The target is a carrier domain-containing protein from Streptomycetaceae.

Target sequence (residues written without a prefix): MDVADRVTAVLVRMYRLAPESVLPDVPLYRLHIDSLALEELRLVLEDELRIDLEDVRLTSRSTVRELMDAVCAKTATV

Starting antibody Fv (heavy chain H:, light chain L:, each numbered sequentially): VH: QVQLVQSGAEVKKPGASVKVSCKASGYTLIDLILHWVRQAPGQGLEWMGYILLGSTAAKYNEKFKGKATMTSDTSASTAYMELSSLRSDDTAVYYCARLAIRESSFAYWGQGTTVTVSS VL: DIVMTQSPSTLSASVGDRVTITCKASQSVDDALAWYQQKPGKAPKLLISDATTLQSGVPSRFSGSGSGTEFTLTISSLQPDDFATYFCQQWKSLPETFGQGTKLEIK

A model of the two together, with the target as the first chain:
Amino acid sequence: MDVADRVTAVLVRMYRLAPESVLPDVPLYRLHIDSLALEELRLVLEDELRIDLEDVRLTSRSTVRELMDAVCAKTATV
Amino acid sequence: QVQLVQSGAEVKKPGASVKVSCKASGYTLIDLILHWVRQAPGQGLEWMGYILLGSTAAKYNEKFKGKATMTSDTSASTAYMELSSLRSDDTAVYYCARLAIRESSFAYWGQGTTVTVSS
Amino acid sequence: DIVMTQSPSTLSASVGDRVTITCKASQSVDDALAWYQQKPGKAPKLLISDATTLQSGVPSRFSGSGSGTEFTLTISSLQPDDFATYFCQQWKSLPETFGQGTKLEIK
């Protein structure tokens, strides 16, 4: 709701996606988020949420769920 | 529709610094990421890094850490790149560039800024 | 870093010729490859994205092929406007890297 909703909003905003297409099991490349686009996405999420994703292992084959889990882990520190 | 307009040519001596600007205009500037790419005379292109406009959030090619500093000014819709401790091998054309939405290819390029470093 | 190697470095050809330029990646970049044309004093112009997708406004005599580690740009019938330098670029991983360029010259 809070973090997951914010990640969804960023995806919808950056890539002009239909919100209903942002489903947990969808790999990022099916949303046309390939390697370079994913690096831009990291930068936007880091800036907006004030987190560090540098050590997070995400690829374009990662799912939306995996992205959300990674961001949630970084926002729920210690 | 997106336009990137860069600052004019610069001639500098070794040891000086230079600040190149890239002004963006277009329909939307939210989540605008600008990349910097250089081209030495007679050489290929080298990616230098990118910055989120209106933020200090940036990523650098390791080769240019310590040489280049990227900043931005949201009120002017402008990204900047400062090159420090200039050497003759920093002589190049410096471009800003932007991806098309959902394409990982540089569809939009600035006109380039020639920086010449000579003694 | 993924090294992009173009061949040939220089290609001399005549108007009407079919030319091919090859780009080889040091590791797989899947289809994450673009081709650019650059004329002297000008910024690069995007020709082809995703290895094969022709950009709007680019003449149909340009085509791209390949995937993984080997890619080809083909000009089916060379025109006077096509004499330029051509670059490939991978965007599979950072740092994104460019081939060293192929200068296409008039014979």
């Amino acid at each position: 709701m809070d973090v997951a909703d914010r990640v969804t909003a960023v995806l919808v905003r950056m890539y002009r996606l239909a919100p209903e297409s942002v489903l947990p099991d969808v790999p990022l490349y099916r949303l046309h988020i390939d390697s370079l686009a994913l690096e831009e996405l990291r930068l936007v999420l880091e800036d907006e949420l004030r987190i560090d994703l540098e050590d997070v292992r995400l690829t374009s084959r990662s799912t939306v769920r995996e992205l959300m889990d990674a961001v949630c882990a970084k926002t729920a520190t210690v | 529709q997106v336009q990137l307009v860069q600052s004019g040519a610069e001639v500098k001596k070794p040891g000086a610094s230079v600040k190149v600007s890239c002004k963006a205009s277009g329909y939307t500037l939210i989540d605008l990421i600008l990349h910097w790419v250089r081209q030495a005379p007679g050489q290929g292109l080298e990616w230098m890094g990118y910055i989120l406009l209106g933020s200090t959030a940036a990523k650098y090619n390791e080769k240019f850490k310590g040489k280049a500093t990227m900043t931005s000014d949201t009120s002017a819709s402008t990204a900047y790149m400062e090159l420090s401790s200039l050497r003759s091998d920093d002589t190049a054309v410096y471009y800003c560039a932007r991806l098309a939405i959902r394409e990982s290819s540089f569809a939009y390029w600035g006109q380039g800024t020639t920086v010449t470093v000579s003694s | 870093d993924i090294v992009m190697t173009q061949s040939p470095s220089t290609l001399s050809a005549s108007v009407g010729d079919r030319v091919t330029i090859t780009c080889k990646a040091s590791q797989s970049v899947d289809d994450a490859l673009a081709w650019y044309q650059q004329k002297p004093g000008k910024a690069p112009k995007l020709l082809i994205s995703d290895a094969t997708t022709l950009q709007s406004g680019v003449p149909s005599r340009f085509s791209g092929s390949g995937s993984g580690t080997e890619f080809t740009l083909t000009i089916s019938s060379l025109q006077p406007d096509d004499f330029a330098t051509y670059f490939c670029q991978q965007w599979k991983s950072l740092p994104e890297t460019f081939g060293q360029g192929t200068k296409l010259e008039i014979k």

All structures and binding effects here come from computation, and none has been measured.

## H:Asp31 and H:Arg102

Problem: H:Asp31 forms a salt bridge with target Arg13 and touches Met14. H:Arg102 hydrogen-bonds to the Tyr15 and Arg16 backbone and rests against Tyr15 and His32. What follows from mutating H:aspartate 31 to asparagine and H:arginine 102 to glycine?

Solution: A large predicted loss, with no reliable model of the complex. Either mutation could be responsible. The starting sequence remains the working design.

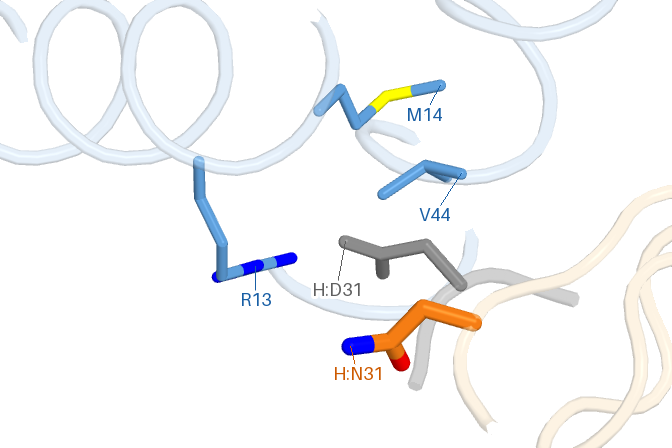
H:aspartate 31 (gray) to asparagine (orange), overlaid on the earlier pose, with target Arg13, Met14 and Val44 in blue. Dashes in these pictures mark polar contacts in a single prediction; the description keeps to bonds found in a majority of the models.

## H:Arg102

Problem: What if the only mutation is H:arginine 102 to glutamine, replacing the CDR-H3 side chain that bonds to Tyr15 and Arg16?

Solution: The ranking hardly moves, and arginine stays. Glutamine keeps the Tyr15 backbone bond and the His32 contact, while H:Lys59 gains a salt bridge to Glu54. The bond to Arg16 appears dispensable.

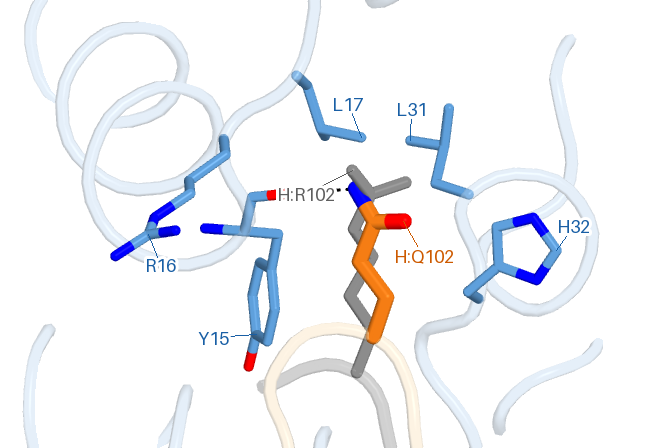
H:arginine 102 to glutamine, near target Tyr15, Arg16 and His32.

## H:Asp31 and L:Asp30

Problem: H:Asp31 pairs with Arg13, whereas L:Asp30 only grazes Arg61. How does H:aspartate 31 to glutamine fare alongside L:aspartate 30 to tyrosine?

Solution: The variant ranks lower and is dropped. Its placement on the target is uncertain. Losing the charge that faces Arg13 may contribute, but this pair does not separate the two effects.

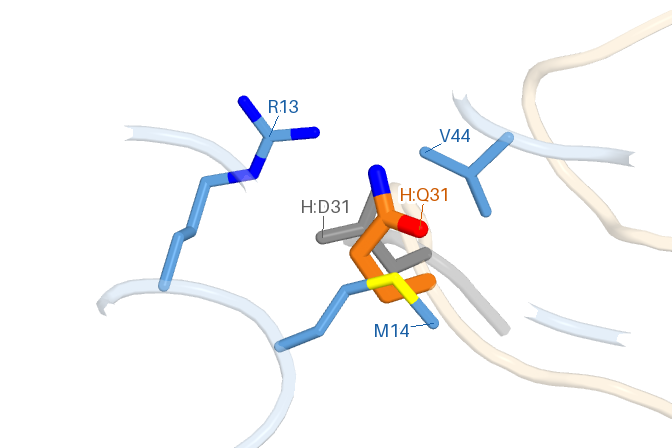
H:aspartate 31 to glutamine, overlaid on the earlier pose beside target Arg13, Met14 and Val44.

## H:Ile33

Problem: H:Ile33 in CDR-H1 lies against Glu40 on a target helix. What does H:isoleucine 33 to asparagine do?

Solution: Predicted affinity decreases sharply, so isoleucine is retained. No dependable pose emerges, but a polar amide probably cannot replace its nonpolar packing against the glutamate's carbon chain.

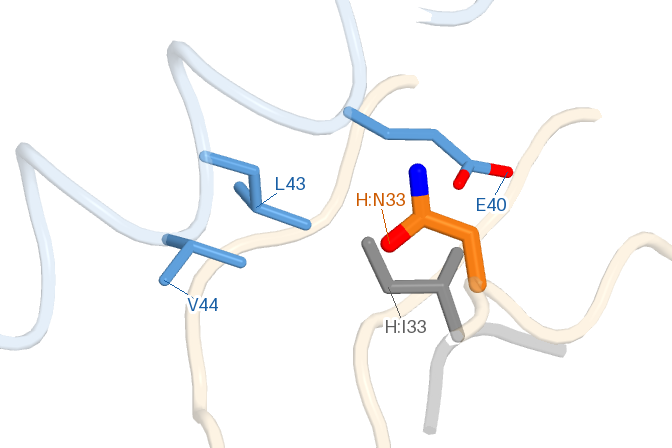
H:isoleucine 33 to asparagine, overlaid on the earlier pose with target Glu40, Leu43 and Val44.

## L:Trp91

Problem: L:Trp91 in CDR-L3 contacts Asp34 and Leu36. How does L:tryptophan 91 to aspartate rank?

Solution: Far higher, and the variant becomes the working design. The L:Asp91 backbone bonds to Ser35, taking over from L:Lys92. H:Ser104 gains bonds to the Asp34 and Leu36 backbone, and H:Phe106 reaches Leu36. Removing the bulky indole may let both loops settle against the target.

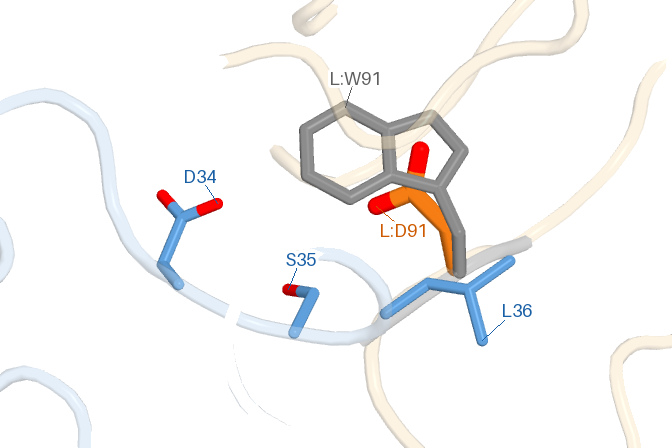
L:tryptophan 91 to aspartate, with target Asp34, Ser35 and Leu36.

## L:Ala32

Problem: L:Ala32 in CDR-L1 scarcely reaches Ser35. What is the effect of L:alanine 32 to glutamate?

Solution: Predicted affinity increases, and the mutation joins the working design. Glutamate lies against Asp34 and Ser35, hydrogen-bonding to both the side chain and backbone of Ser35, while L:Asp91 now touches Leu36. These gains seem to outweigh the like charge of Asp34 and the loss of three recent contacts: H:Ser104 to the Asp34 backbone, H:Phe106 to Leu36 and L:Asp91 to Ser35.

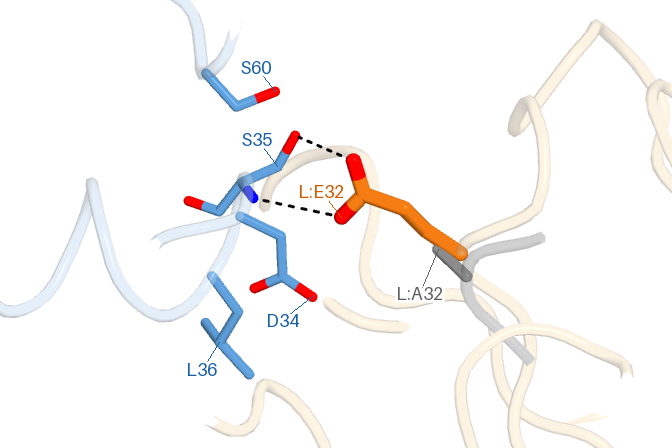
L:alanine 32 to glutamate, with target Asp34, Ser35, Leu36 and Ser60.

## H:Ala58

Problem: H:Ala58 in CDR-H2 only brushes Leu43. Does H:alanine 58 to methionine change the prediction?

Solution: Not appreciably, and alanine stays. Methionine makes equally marginal contact, suggesting that its extra length adds little to the interface.

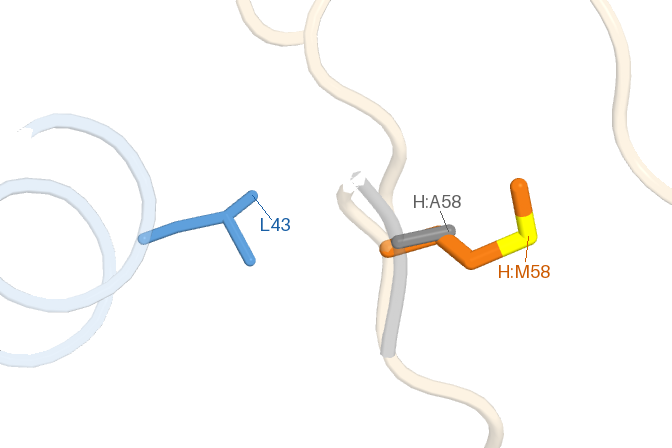
H:alanine 58 to methionine, near target Leu43.

## H:Asp31

Problem: H:Asp31 now touches Met14 and Val44 as well as pairing with Arg13. What does H:aspartate 31 to glutamine do alone?

Solution: The calculation disfavors it, so aspartate remains. Glutamine merely skims Arg13, Met14, Val44 and Glu48. The missing salt bridge and looser packing are the likely costs.

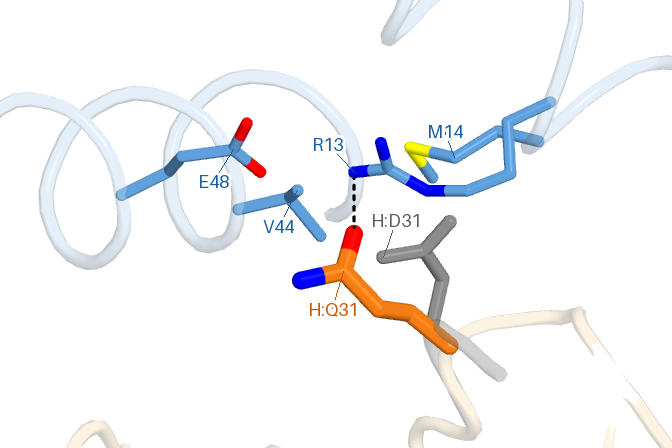
H:aspartate 31 to glutamine, among target Arg13, Met14, Val44 and Glu48.

## L:Glu32

Problem: L:Glu32 hydrogen-bonds to Ser35 and sits against the acidic Asp34. What comes of L:glutamate 32 to tyrosine?

Solution: A predicted loss, and glutamate is kept. Tyrosine covers Asp34 and Ser35 but bonds to Ser60 instead. H:Phe106 regains Leu36, and the L:Asp91 backbone switches its bond from Leu36 to Ser35. Glutamate's direct bonds to Ser35 appear worth more than relief from charge repulsion.

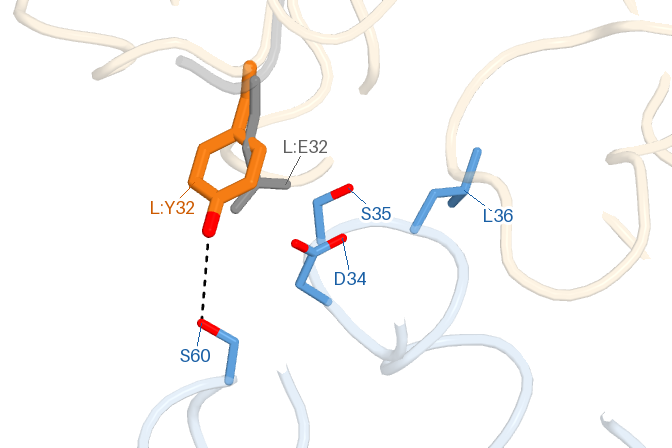
L:glutamate 32 to tyrosine, with target Asp34, Ser35, Leu36 and Ser60.

## L:Asp91

Problem: L:Asp91 sits near Asp34, touches Leu36 and shares a backbone hydrogen bond with it. How does L:aspartate 91 to phenylalanine compare?

Solution: The two rank about equally, and aspartate stays. Phenylalanine keeps the backbone bond and contacts both target residues, while L:Glu32 loses its packing against Asp34. The earlier gain here therefore probably owes more to removing tryptophan than to adding a charge.

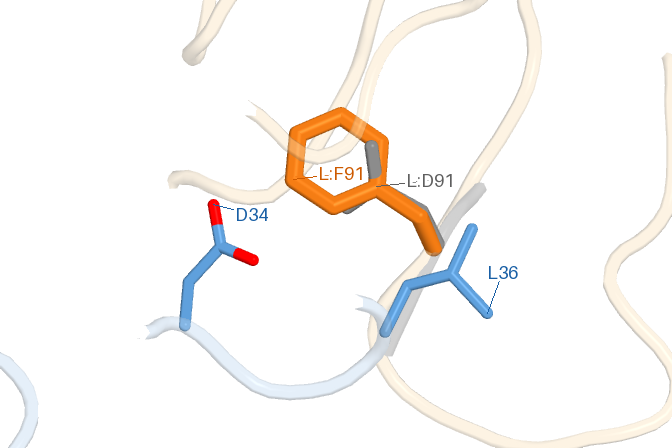
L:aspartate 91 to phenylalanine, beside target Asp34 and Leu36.

## H:Ile30 and L:Glu32

Problem: H:Ile30 leans on Arg13, and L:Glu32 bonds to the side chain and backbone of Ser35. What happens with H:isoleucine 30 to glutamate plus L:glutamate 32 to serine?

Solution: Predicted affinity decreases, and neither is adopted. H:Glu30 adds a salt bridge to Arg13, but L:Ser32 keeps only the bond to the Ser35 side chain, and neighboring contacts with Asp34 and Leu36 shift. Serine's short reach may be the cost, although neither mutation is tested alone.

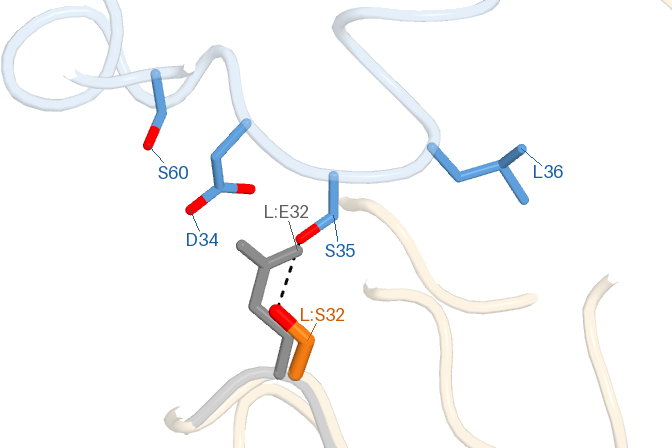
L:glutamate 32 to serine, with target Asp34, Ser35, Leu36 and Ser60.

## H:Ile33 again

Problem: In the working design, H:Ile33 contacts both Glu40 and Leu43. How does H:isoleucine 33 to arginine fare?

Solution: It is strongly disfavored by the calculation and set aside, with no trustworthy pose. Arginine could in principle pair with Glu40, but like asparagine it gives up a compact nonpolar shape that this site seems to need.

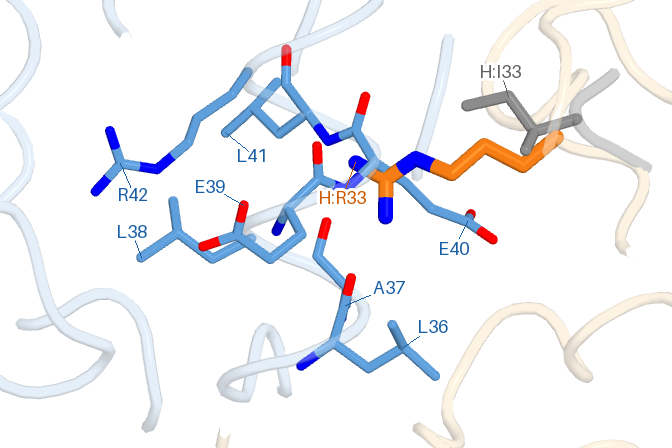
H:isoleucine 33 to arginine, overlaid on the earlier pose along target Leu36 through Arg42.

## H:Arg102 again

Problem: H:Arg102 still bonds to the Tyr15 and Arg16 backbone and touches His32. What about H:arginine 102 to asparagine?

Solution: Predicted affinity is essentially unchanged, and arginine stays. Asparagine loses both bonds and hardly reaches Tyr15 or His32. As with glutamine, the result suggests that arginine's contacts contribute little.

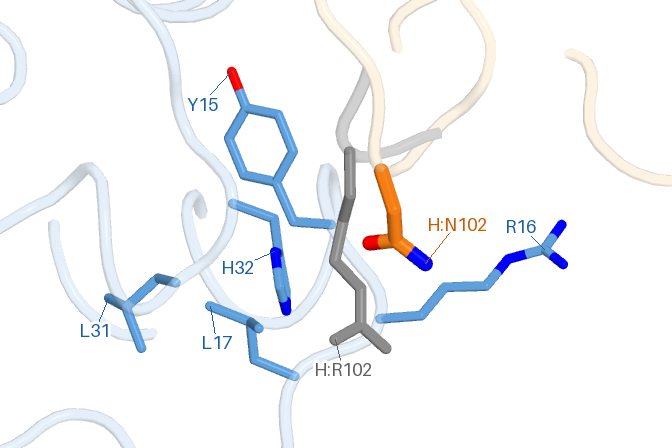
H:arginine 102 to asparagine, near target Tyr15, Arg16 and His32.

## H:Leu52

Problem: H:Leu52 in CDR-H2 rests on the helical residues Val44 and Asp47. Where does H:leucine 52 to tyrosine rank?

Solution: Lower, so leucine is retained. Tyrosine keeps both contacts and adds Leu43, so the contacts alone do not explain the loss. Its larger ring may fit the helix less comfortably.

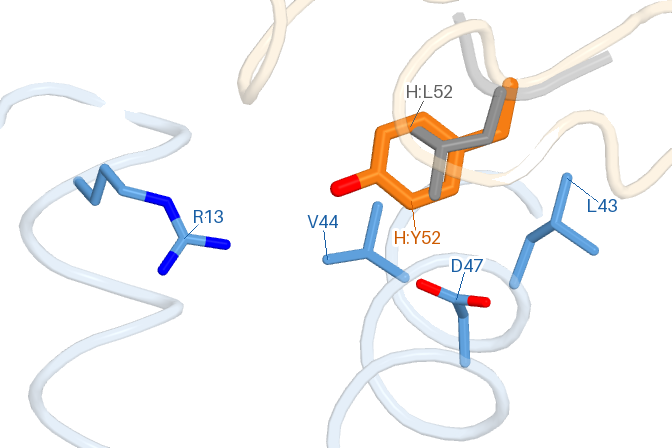
H:leucine 52 to tyrosine, with target Arg13, Leu43, Val44 and Asp47.

## L:Lys92

Problem: L:Lys92 in CDR-L3 now makes only glancing contact with Ser35. What does L:lysine 92 to tyrosine bring?

Solution: Neither a predicted gain nor a loss, and lysine stays. The tyrosine backbone bonds to Ser35 and the H:Ser104 backbone to Asp34, while L:Asp91 loses its packing against Leu36. The ring itself appears to add little.

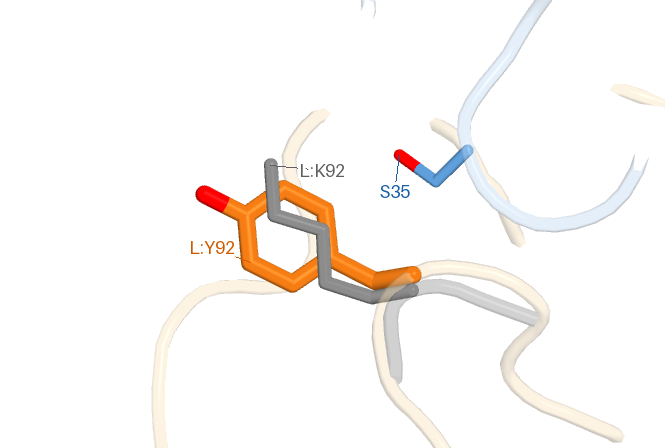
L:lysine 92 to tyrosine, beside target Ser35.

## H:His35

Problem: H:His35 in CDR-H1 touches Leu36 and hydrogen-bonds to Glu40. What results from H:histidine 35 to phenylalanine?

Solution: The predicted loss is large, and histidine remains. Phenylalanine contacts both residues but cannot bond to Glu40, probably leaving that carboxylate short of a polar partner. The bonds from H:Tyr50 to the Glu39 backbone and from L:Asp91 to the Leu36 backbone also disappear.

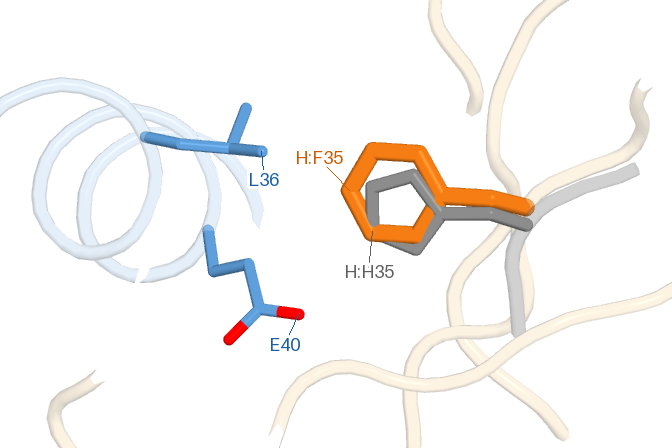
H:histidine 35 to phenylalanine, with target Leu36 and Glu40.

## H:Glu103 and L:Glu96

Problem: H:Glu103 in CDR-H3 lies at the fringe of His32, Asp34 and Ala37, while L:Glu96 in CDR-L3 contacts Leu36. How does H:glutamate 103 to glycine fare with L:glutamate 96 to valine?

Solution: The pair is favored by the calculation, and both enter the working design. Glycine forms a backbone-to-backbone bond with His32, and valine keeps the Leu36 contact. Added flexibility, less negative charge near Asp34 and a nonpolar partner for Leu36 could all help, but neither mutation can be credited separately.

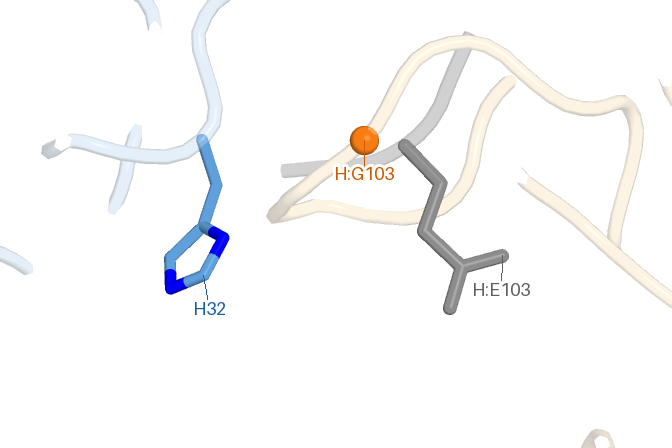
H:glutamate 103 to glycine, beside target His32.

## H:Ala58 again

Problem: H:Ala58 remains just within reach of Leu43. What does H:alanine 58 to methionine do in the updated working design?

Solution: The ranking again holds steady, and alanine stays. Methionine still only grazes Leu43.

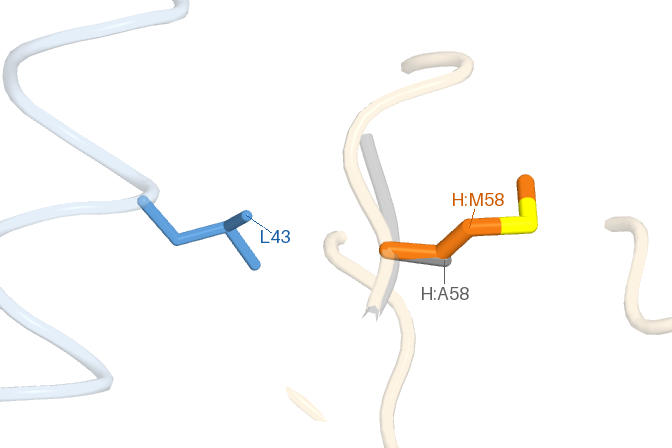
H:alanine 58 to methionine, with target Leu43.

## What the predictions favor

The best design carries L:tryptophan 91 to aspartate, L:alanine 32 to glutamate, H:glutamate 103 to glycine and L:glutamate 96 to valine. It ranks far higher than the start, with a confidently modelled interface.

Final sequence: VH: QVQLVQSGAEVKKPGASVKVSCKASGYTLIDLILHWVRQAPGQGLEWMGYILLGSTAAKYNEKFKGKATMTSDTSASTAYMELSSLRSDDTAVYYCARLAIRGSSFAYWGQGTTVTVSS VL: DIVMTQSPSTLSASVGDRVTITCKASQSVDDELAWYQQKPGKAPKLLISDATTLQSGVPSRFSGSGSGTEFTLTISSLQPDDFATYFCQQDKSLPVTFGQGTKLEIK

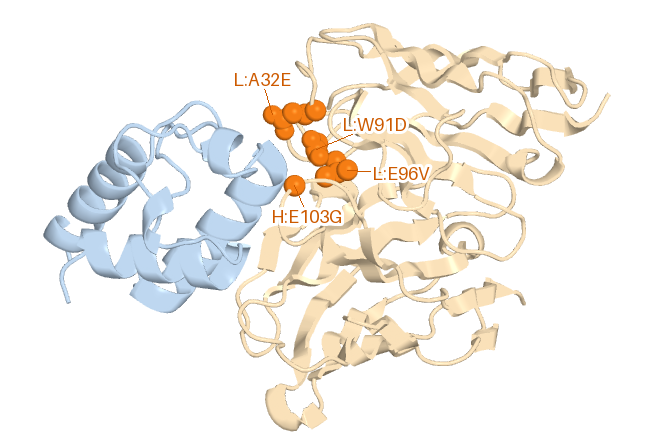
The final complex, with the target pale blue, the binder pale orange and side chains that differ from the start as orange spheres.

Along the target's helices, the predictions favor a hydrogen-bonding histidine at H:35 and a compact nonpolar residue at H:33, both facing Glu40. They also favor leucine at H:52 against Val44 and Asp47, and an acid at H:31 to pair with Arg13.

Around Asp34, Ser35 and Leu36, they favor glutamate at L:32 to bond with Ser35, and something smaller than tryptophan at L:91, where aspartate and phenylalanine rank alike. Glycine at H:103 and valine at L:96 are supported as a pair. H:58, L:92 and H:102 tolerate the single mutations tried.

The calculations argue against asparagine or arginine at H:33, phenylalanine at H:35, a neutral amide at H:31, and tyrosine at H:52 or L:32. An added contact does not by itself raise predicted affinity, and side-chain fit and specific polar partners appear to matter more.